# Side-chain changes in a minibinder against a bacterial ubiquinone biosynthesis O-methyltransferase

The starting design is a helical minibinder of 79 residues. It lays its second and third helices against a hydrophobic helix near the N-terminus of the target, a bacterial ubiquinone biosynthesis O-methyltransferase, while its fourth helix reaches an adjoining surface of strands and loops.

Target sequence: MKLNSILELPVLYKLFSTLVGAQNSQSIFVNQYVRPVTGARILDIGCGPGNILDHLPQVDYFGFDFNPSYIESATRRYGDRGQFFCQRVSEAQVFLEQPESFDIVLAIGILHHLDDAEAIQLFDIAKRALKKGGRLVTFDGCYVKDQSPAAKYLLSRDRGQFVRDEKGYTDLARARFDNVVVSIRNDLLHIPYTHIMLECMK

Starting design: MKKLKELTEKERKEYKEALEAFQELAKKMREIIKKGDDRTDEDWKELSDLFGKFPRAFFKVMDSVDDGKSDFFDIIYNQ

Predicted complex (target, then binder):
């Protein structure tokens, strides 16, 4: 990578992301927690620029994000792999006309941006989108008891958001899903970031 | 987030020093990572130390220009 005398923030972010192992953590997340089969119909709530598609098999993918720059980037890079929408899922024809049609709903890095009411609404939307036997899978930062100072420091950099502990996340999920499997990992990145994954079965 | 042109001379110097330190850590990490299976035990110890320093070096740069609303998860995953 060529570094200029003035480093732009996007270049800095990408260098940091690459070196701390973001790609590998996404591969682990998909392979161990999402576990998609080829041809699965997937709804990604808050898809960002679509980077999770680098780790998915061939699937029928529908990505939603409010950030128009993310959707533009995702469409440009992944337009042959999925469909991308800059709108609310609740207002989309694919959701309204085909409820209960998705095998998997993803919410990656979304819950910690949402207050409790918004998070419960996301769980409700996800449950309505899923087929019977379908799953919502989430991926967020998490506070844990006896967390190392380094791990707490990293999560504090999300402090203006709604980062929760395990109970905080699971109570919200259980408002809409009876069957929730919780996993907490400290080893997905090369730095001591604590992730929580919720697998919420319909 | 402050724009670079709004920084004092002292703040600009501190930003440049922080950026150079971050870039030097990243360079060392990439050199060790490139060794693959040729990494020695000493390389693994150095890499572990570098990863311990890397987030604070990153945030030292970010604190010069960040508006306090950055989401670290998004920085990691939405690039």
């Amino acid at each position: 990578m060529k570094l200029n005398s003035i480093l732009e923030l996007p270049v800095l972010y990408k260098l940091f992301s690459t070196l701390v192992g973001a790609q590998n953590s996404q591969s682990i997340f998909v392979n161990q927690y999402v576990r998609p089969v080829t041809g699965a119909r997937i709804l990604d709530i808050g898809c960002g620029p679509g980077n999770i598609l680098d780790h998915l098999p061939q699937v029928d993918y529908f990505g939603f994000d409010f950030n128009p720059s993310y959707i533009e980037s995702a469409t440009r890079r992944y337009g042959d792999r999925g469909q991308f929408f800059c709108q609310r899922v609740s207002e989309a024809q694919v959701f309204l006309e085909q409820p209960e049609s998705f095998d998997i709903v993803l919410a990656i890095g979304i819950l910690h941006h949402l207050d409790d009411a918004e998070a419960i609404q996301l769980f409700d939307i996800a449950k309505r989108a899923l087929k019977k036997g379908g799953r919502l899978v989430t991926f967020d930062g998490c506070y844990v008891k006896d967390q190392s100072p380094a791990a707490k420091y990293l999560l504090s950099r999300d402090r203006g958001q709604f980062v929760r502990d395990e109970k905080g996340y699971t109570d919200l999920a259980r408002a809409r899903f009876d069957n929730v499997v919780v996993s907490i990992r400290n080893d997905l990145l090369h730095i001591p970031y604590t992730h929580i994954m919720l697998e919420c079965m319909k | 987030m402050k724009k670079l042109k709004e920084l004092t001379e002292k703040e600009r110097k501190e930003y440049k020093e922080a950026l150079e330190a971050f870039q030097e850590l990243a360079k060392k990490m990439r050199e060790i990572i490139k060794k693959g299976d040729d990494r020695t035990d000493e390389d693994w110890k150095e890499l572990s130390d570098l990863f311990g320093k890397f987030p604070r070096a990153f945030f030292k740069v970010m604190d010069s220009v960040d508006d306090g609303k950055s989401d670290f998860f998004d920085i990691i995953y939405n690039q």

Binder Phe22, Phe54 and Phe58 gather around target Phe16. In the fourth helix, binder Phe72 lies among target Phe16, Leu154 and Tyr193, and binder Phe73 and Tyr77 meet target Phe139.

All structures and shifts in binding described here come from calculation, not from measurement. Each design is built on, and compared with, the best so far, called the incumbent. Changed residues always belong to the binder.

## Design 1: Pro55Phe + Gln79Met

Predicted affinity decreases with Pro55Phe + Gln79Met. Proline rests on target Leu154 and Ile191, whereas the larger ring leaves Leu154 for Phe16 and Val20. Met79 keeps target Tyr13 but loses Lys14. The binder's second helix also loses packing, suggesting that the bulk at position 55 unsettles neighboring contacts.

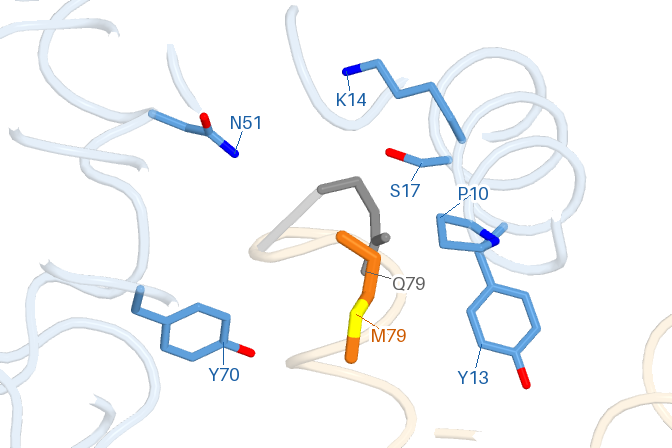
Gln79Met near target Tyr13 and Lys14, with the old side chain in gray, the new one in orange and target residues in blue. The close-ups each come from a single predicted structure, whose polar contacts are dashed; the discussion ignores those that don't recur across predictions.

## Design 2: Ala26Ile + Phe54Trp

The calculation strongly disfavors Ala26Ile + Phe54Trp. Position 26 moves from target Leu15 to Leu19. Trp54 gives up target Leu19 and reaches Ile191, which binder Pro55 no longer touches. Both changes add volume, and crowding is a plausible cause.

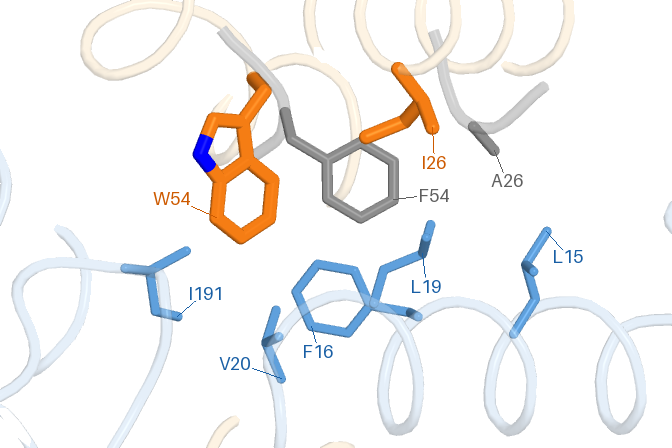
Phe54Trp and Ala26Ile beside target Leu15, Phe16, Leu19 and Ile191.

## Design 3: Leu19Ala + Phe72Leu

Leu19Ala + Phe72Leu brings a large decrease in predicted affinity. Binder Leu19 only grazes target Leu12, and the alanine meets Ile6 instead. Leu72 retains most of the phenylalanine's partners but loses target Ile191, so it may underfill this hydrophobic site.

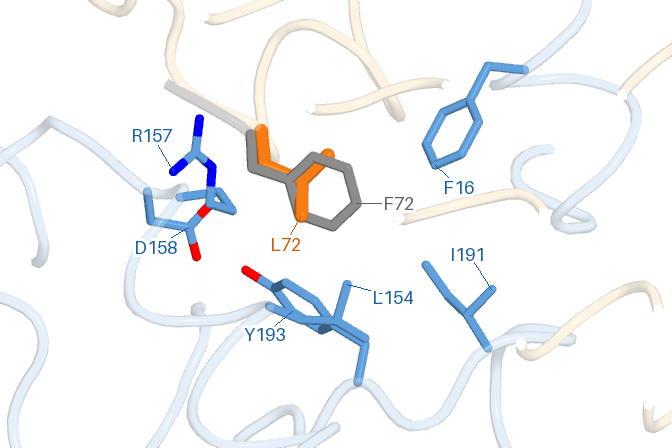
Phe72Leu among target Phe16, Leu154, Ile191 and Tyr193.

## Design 4: Phe54Leu + Phe59Tyr

Predicted affinity is essentially unchanged by Phe54Leu + Phe59Tyr, and the starting design remains the incumbent. Leu54 holds target Phe16 and Leu19 while losing Val20. Tyr59 lies against target Tyr153 and Arg157 as phenylalanine does. Both positions appear to allow conservative replacement.

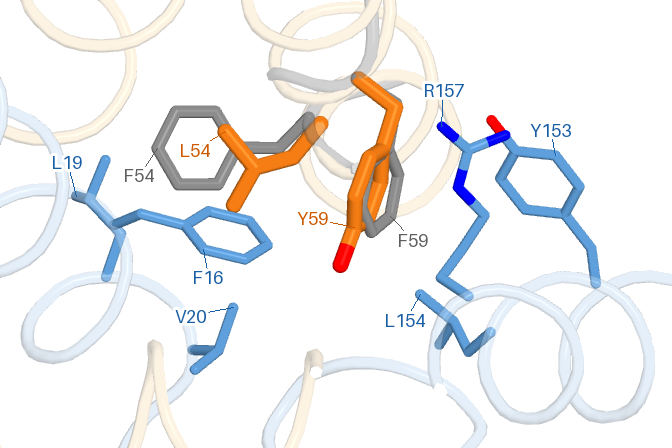
Phe54Leu and Phe59Tyr with target Phe16, Leu19, Tyr153 and Arg157.

## Design 5: Pro55Val + Ile76Phe

Pro55Val + Ile76Phe is disfavored by the calculation. Val55 trades target Leu154 and Ile191 for Phe16. Phe76 keeps target Leu189 and spreads onto Phe16, Val20, Ile191 and Tyr193. As in design 1, however, binder Phe22 and Ala26 lose packing, which may outweigh these gains.

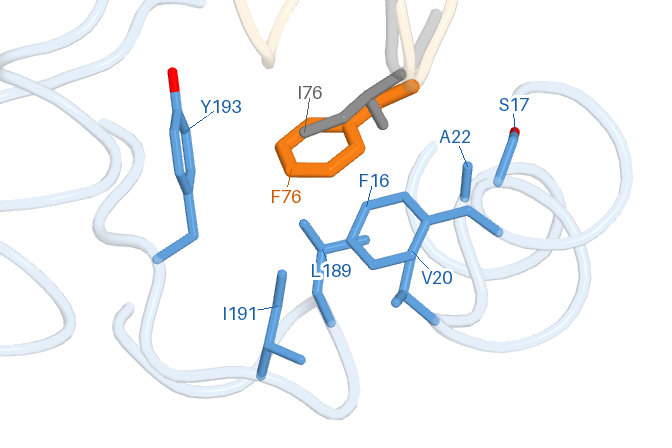
Ile76Phe near target Phe16, Val20, Leu189 and Tyr193.

## Design 6: Phe59Gln + Asp66Met

With Phe59Gln + Asp66Met, predicted affinity decreases sharply, and the binder cannot be placed reliably. Asp66 has no stable partner in the incumbent, whereas Phe59 covers target Tyr153 and Arg157. Loss of that ring is the likelier cause, though there is no dependable structure to confirm it.

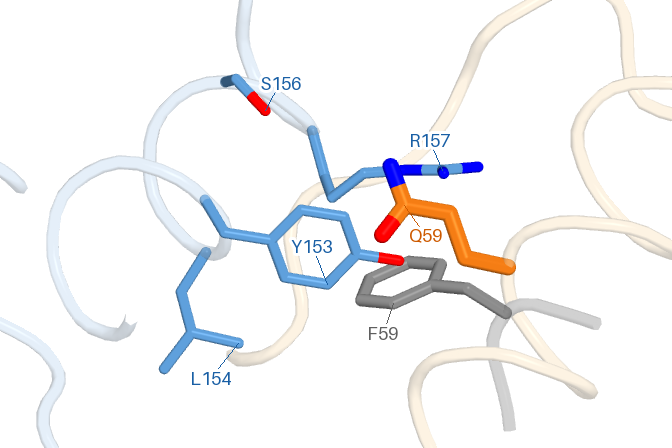
Phe59Gln, overlaid on the incumbent's pose, beside target Tyr153 and Arg157.

## Design 7: Phe72Glu + Ile76Met

Phe72Glu + Ile76Met is heavily disfavored by the calculation, which finds no trustworthy binding arrangement. In the incumbent, Ile76 touches target Ala22 and Leu189, and Phe72 occupies a largely hydrophobic site next to target Asp158. A carboxylate there would probably be costly to bury and repelled by the aspartate.

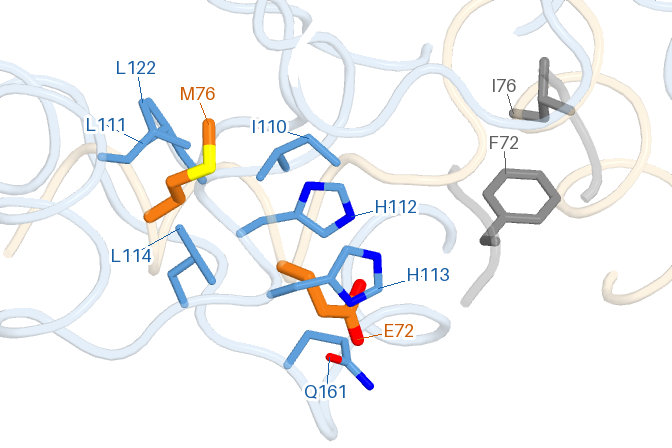
Phe72Glu and Ile76Met, overlaid on the incumbent's pose, with target Ile110, His112 and His113.

## Design 8: Arg30Trp + Tyr77Gln

Predicted affinity decreases steeply for Arg30Trp + Tyr77Gln. Arginine packs against target Leu19, which tryptophan only brushes. Gln77 contacts target Gln26 and Ile108 but loses the tyrosine's packing on Phe139 and its hydrogen bonds to Ser25 and His195. Either change could be responsible.

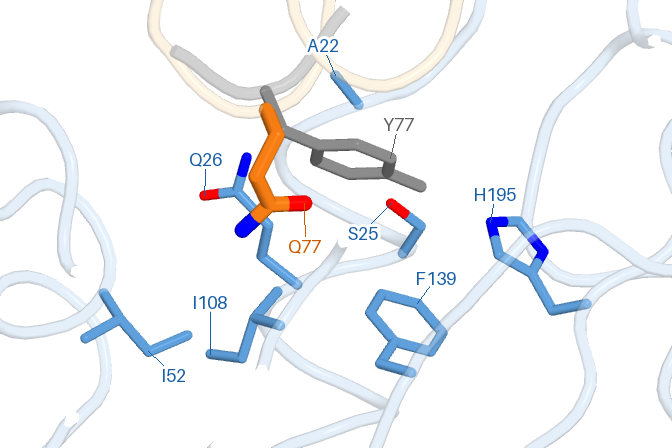
Tyr77Gln among target Ser25, Gln26, Phe139 and His195.

## Design 9: Arg30Lys + Phe51Tyr

The calculation favors Arg30Lys + Phe51Tyr, which becomes the incumbent. Lys30 keeps the positive charge and touches target Leu19 more lightly. Tyr51 retains the phenylalanine's contact with target His190, while adding packing on Leu19 and a hydrogen bond to its backbone. A hydroxyl that finds a partner without sacrificing ring contact is the likely source of the gain, although the changes are not tested separately.

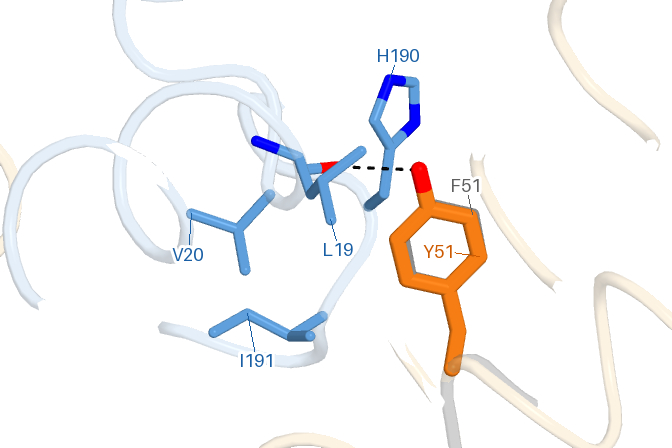
Phe51Tyr beside target Leu19 and His190.

## Design 10: Phe54Tyr + Arg56Tyr

A large decrease in predicted affinity follows Phe54Tyr + Arg56Tyr. Tyr54 keeps target Phe16, Leu19 and Val20 and adds a hydrogen bond to the Leu15 backbone. Tyr56 meets target Tyr153 more fully than arginine does. The contacts do not explain the loss, though designs 2 and 4 also fit a preference at position 54 for nothing larger than phenylalanine.

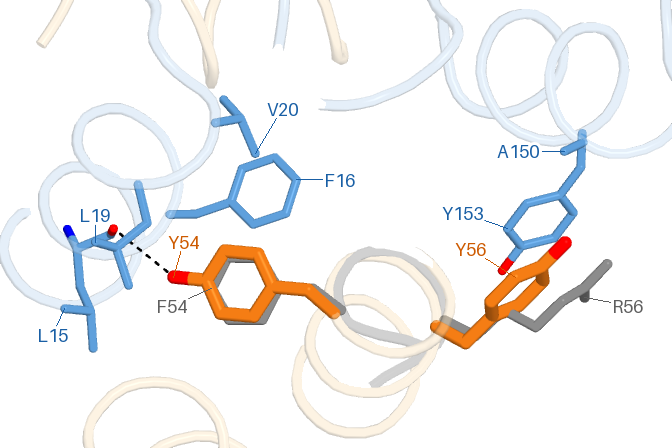
Phe54Tyr and Arg56Tyr with target Leu15, Phe16 and Tyr153.

## Design 11: Phe72Trp + Ile76Leu

Phe72Trp + Ile76Leu decreases predicted affinity. Trp72 keeps the site's hydrophobic partners but no longer packs against target Arg157. Leu76 loses the backbone hydrogen bond to target Ser17, and binder Phe73 loses target Tyr193 and Asp158. The fourth helix seems sensitive to side-chain shape as well as hydrophobicity.

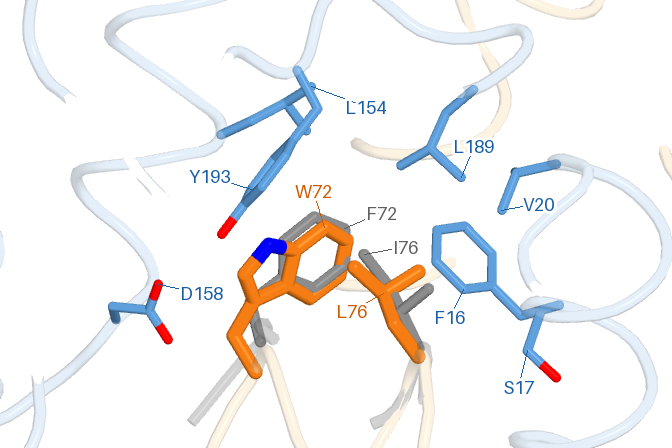
Phe72Trp and Ile76Leu among target Phe16, Ser17, Asp158 and Tyr193.

## Design 12: Asp74Thr + Asn78Thr

The calculation is indifferent to Asp74Thr + Asn78Thr, so design 9 stays the incumbent. Position 74 only skims target His113 with either side chain, and Thr78 meets target Pro49 and Tyr70 as asparagine does. Small polar residues appear interchangeable here. Binder Tyr51 loses its hydrogen bond but gains other packing, so that bond may be replaceable.

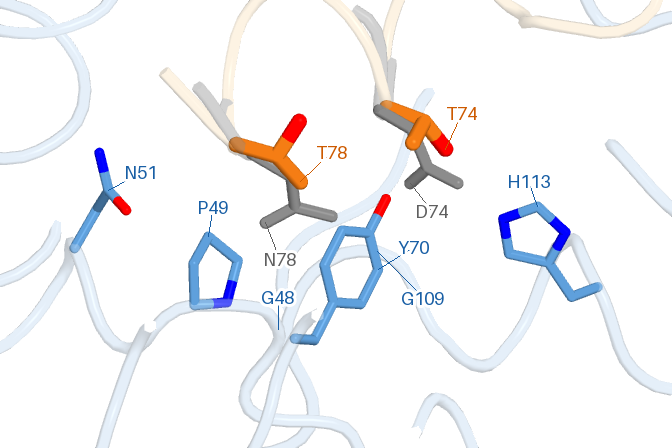
Asn78Thr and Asp74Thr near target Pro49, Tyr70 and His113.

## Design 13: Pro55Gln + Ser70Asn

Pro55Gln + Ser70Asn is strongly disfavored by the calculation. Gln55 loses the proline's packing on target Leu154 and scarcely reaches Ile191, while position 70 remains marginal to target Tyr13 and Arg157. Every replacement of Pro55 so far also coincides with binder Phe22 leaving target Leu12 and Phe16, suggesting that the compact proline helps seat the helices.

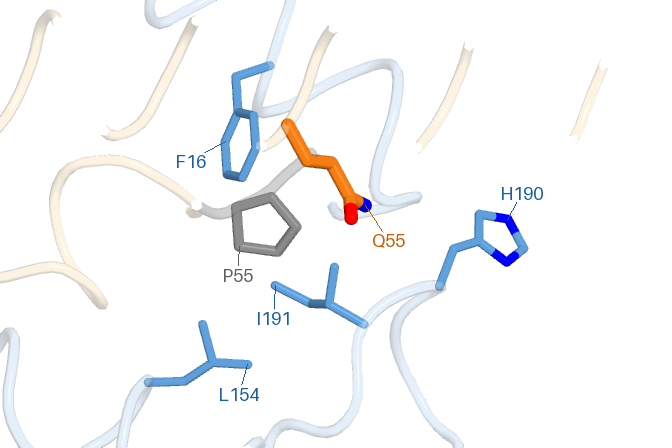
Pro55Gln near target Phe16, Leu154 and Ile191.

## Design 14: Met62Leu + Tyr77Thr

Predicted affinity holds about level with Met62Leu + Tyr77Thr, and neither change is kept. Leu62 takes over the methionine's contact with target Tyr13. Thr77 forfeits the tyrosine's packing and hydrogen bonds, perhaps offset by new bonds from binder Ser70 and Asp71. Losing Tyr77 therefore does not by itself account for design 8.

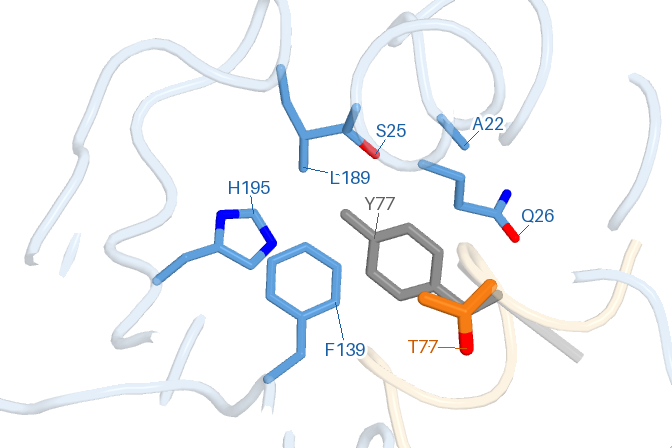
Tyr77Thr beside target Ser25, Gln26, Phe139 and His195.

## Design 15: Phe22Leu + Phe73Ile

The calculation disfavors Phe22Leu + Phe73Ile. Leu22 makes no lasting contact where the ring covers target Leu12, Leu15 and Phe16. Ile73 keeps target His112 and Tyr193 but loses Ile108, Gly109, Phe139 and Asp140. Both aliphatic side chains seem too small to replace the rings.

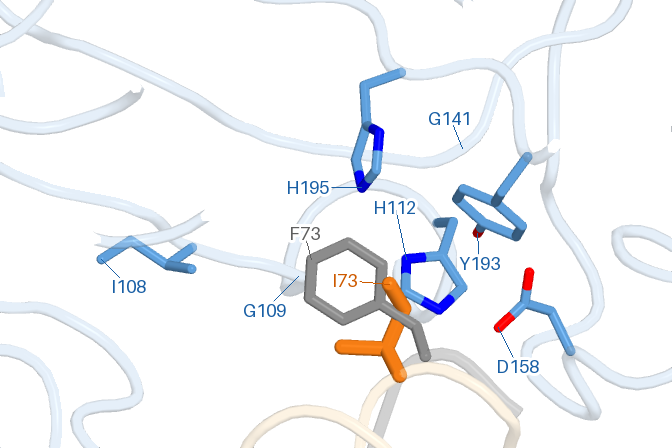
Phe73Ile among target Ile108, Gly109, His112 and Tyr193.

## Design 16: Phe58Tyr + Phe59Tyr

Predicted affinity decreases greatly with Phe58Tyr + Phe59Tyr. Tyr58 keeps target Leu12 and Phe16 but loses Tyr13, and Tyr59 keeps target Arg157 but loses Tyr153. Since Phe59Tyr is tolerated in design 4, the likelier problem is the hydroxyl at position 58, which finds no hydrogen-bond partner on the target.

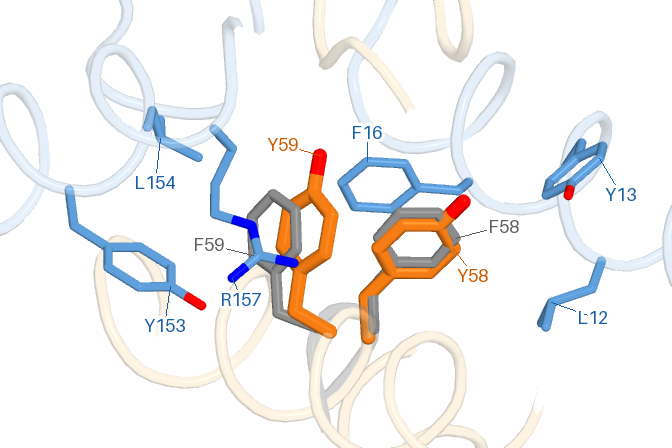
Phe58Tyr and Phe59Tyr with target Tyr13, Phe16, Tyr153 and Arg157.

## Design 17: Phe58Leu + Asn78Gln

Predicted affinity increases with Phe58Leu + Asn78Gln, and this design becomes the incumbent. Leu58 releases target Leu12 but holds Tyr13 and Phe16. The longer Gln78 leaves target Pro49 and Tyr70, packs against Lys14 and Ser17, and hydrogen-bonds to the Tyr13 backbone. Binder Asp67 also gains a hydrogen bond to target Tyr13. Less bulk at position 58 and more reach at 78 may both contribute.

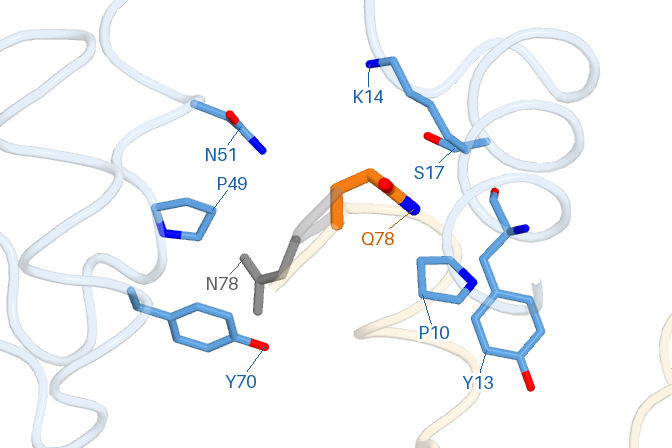
Asn78Gln near target Tyr13, Lys14, Ser17 and Tyr70.

## Design 18: Val65Met + Ser70Asn

Val65Met + Ser70Asn causes a large decrease in predicted affinity. Met65 loosens the valine's contact with target Leu9, and Asn70, like serine, only grazes the target. The hydrogen bonds from binder Asp67 and Gln78 to target Tyr13 disappear. Ser70Asn also appears in design 13, so it may disturb the binder's loop, but it is never tested alone.

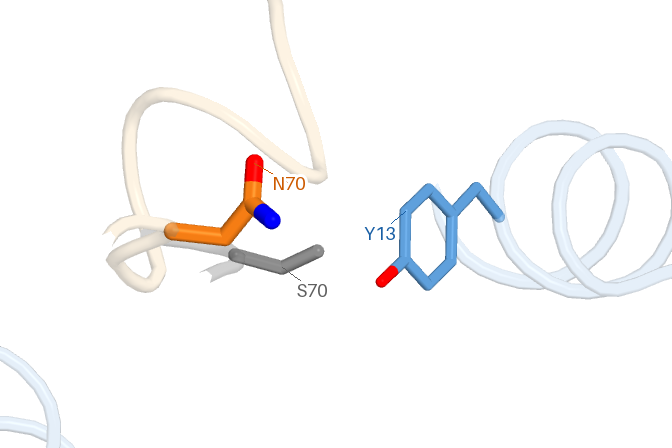
Ser70Asn beside target Tyr13.

## The final design

Design 17 is the best overall, carrying Arg30Lys + Phe51Tyr + Phe58Leu + Asn78Gln. Its predicted affinity is far higher than that of the starting design, and its interface is modelled with confidence.

Final sequence: MKKLKELTEKERKEYKEALEAFQELAKKMKEIIKKGDDRTDEDWKELSDLYGKFPRALFKVMDSVDDGKSDFFDIIYQQ

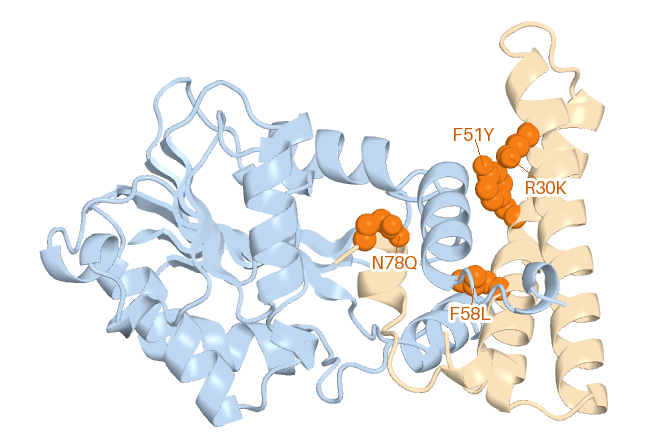
The final complex, with the target in pale blue, the binder in pale orange and side chains that differ from the start as orange spheres.

## What the target wants from a binder

The predictions favor closely fitted hydrophobic side chains around target Leu12, Tyr13, Phe16 and Leu19: phenylalanine at binder position 22, phenylalanine or leucine at 54, proline at 55 and leucine at 58. They also favor an aromatic ring at 59 against target Tyr153 and Arg157, and Phe72, Phe73 and Ile76 in the fourth helix. Polar groups are favored where they can reach the target backbone, as binder Tyr51 and Gln78 do. Positions 62, 74 and 77 appear more tolerant.

Because the changes come in pairs, individual effects remain inferences. On that basis, the predictions argue against enlarging positions 54 or 58, replacing Pro55, removing the ring at 59, putting charge at 72 or placing asparagine at 70. Added contacts alone do not ensure higher predicted affinity, particularly when neighboring ones are displaced.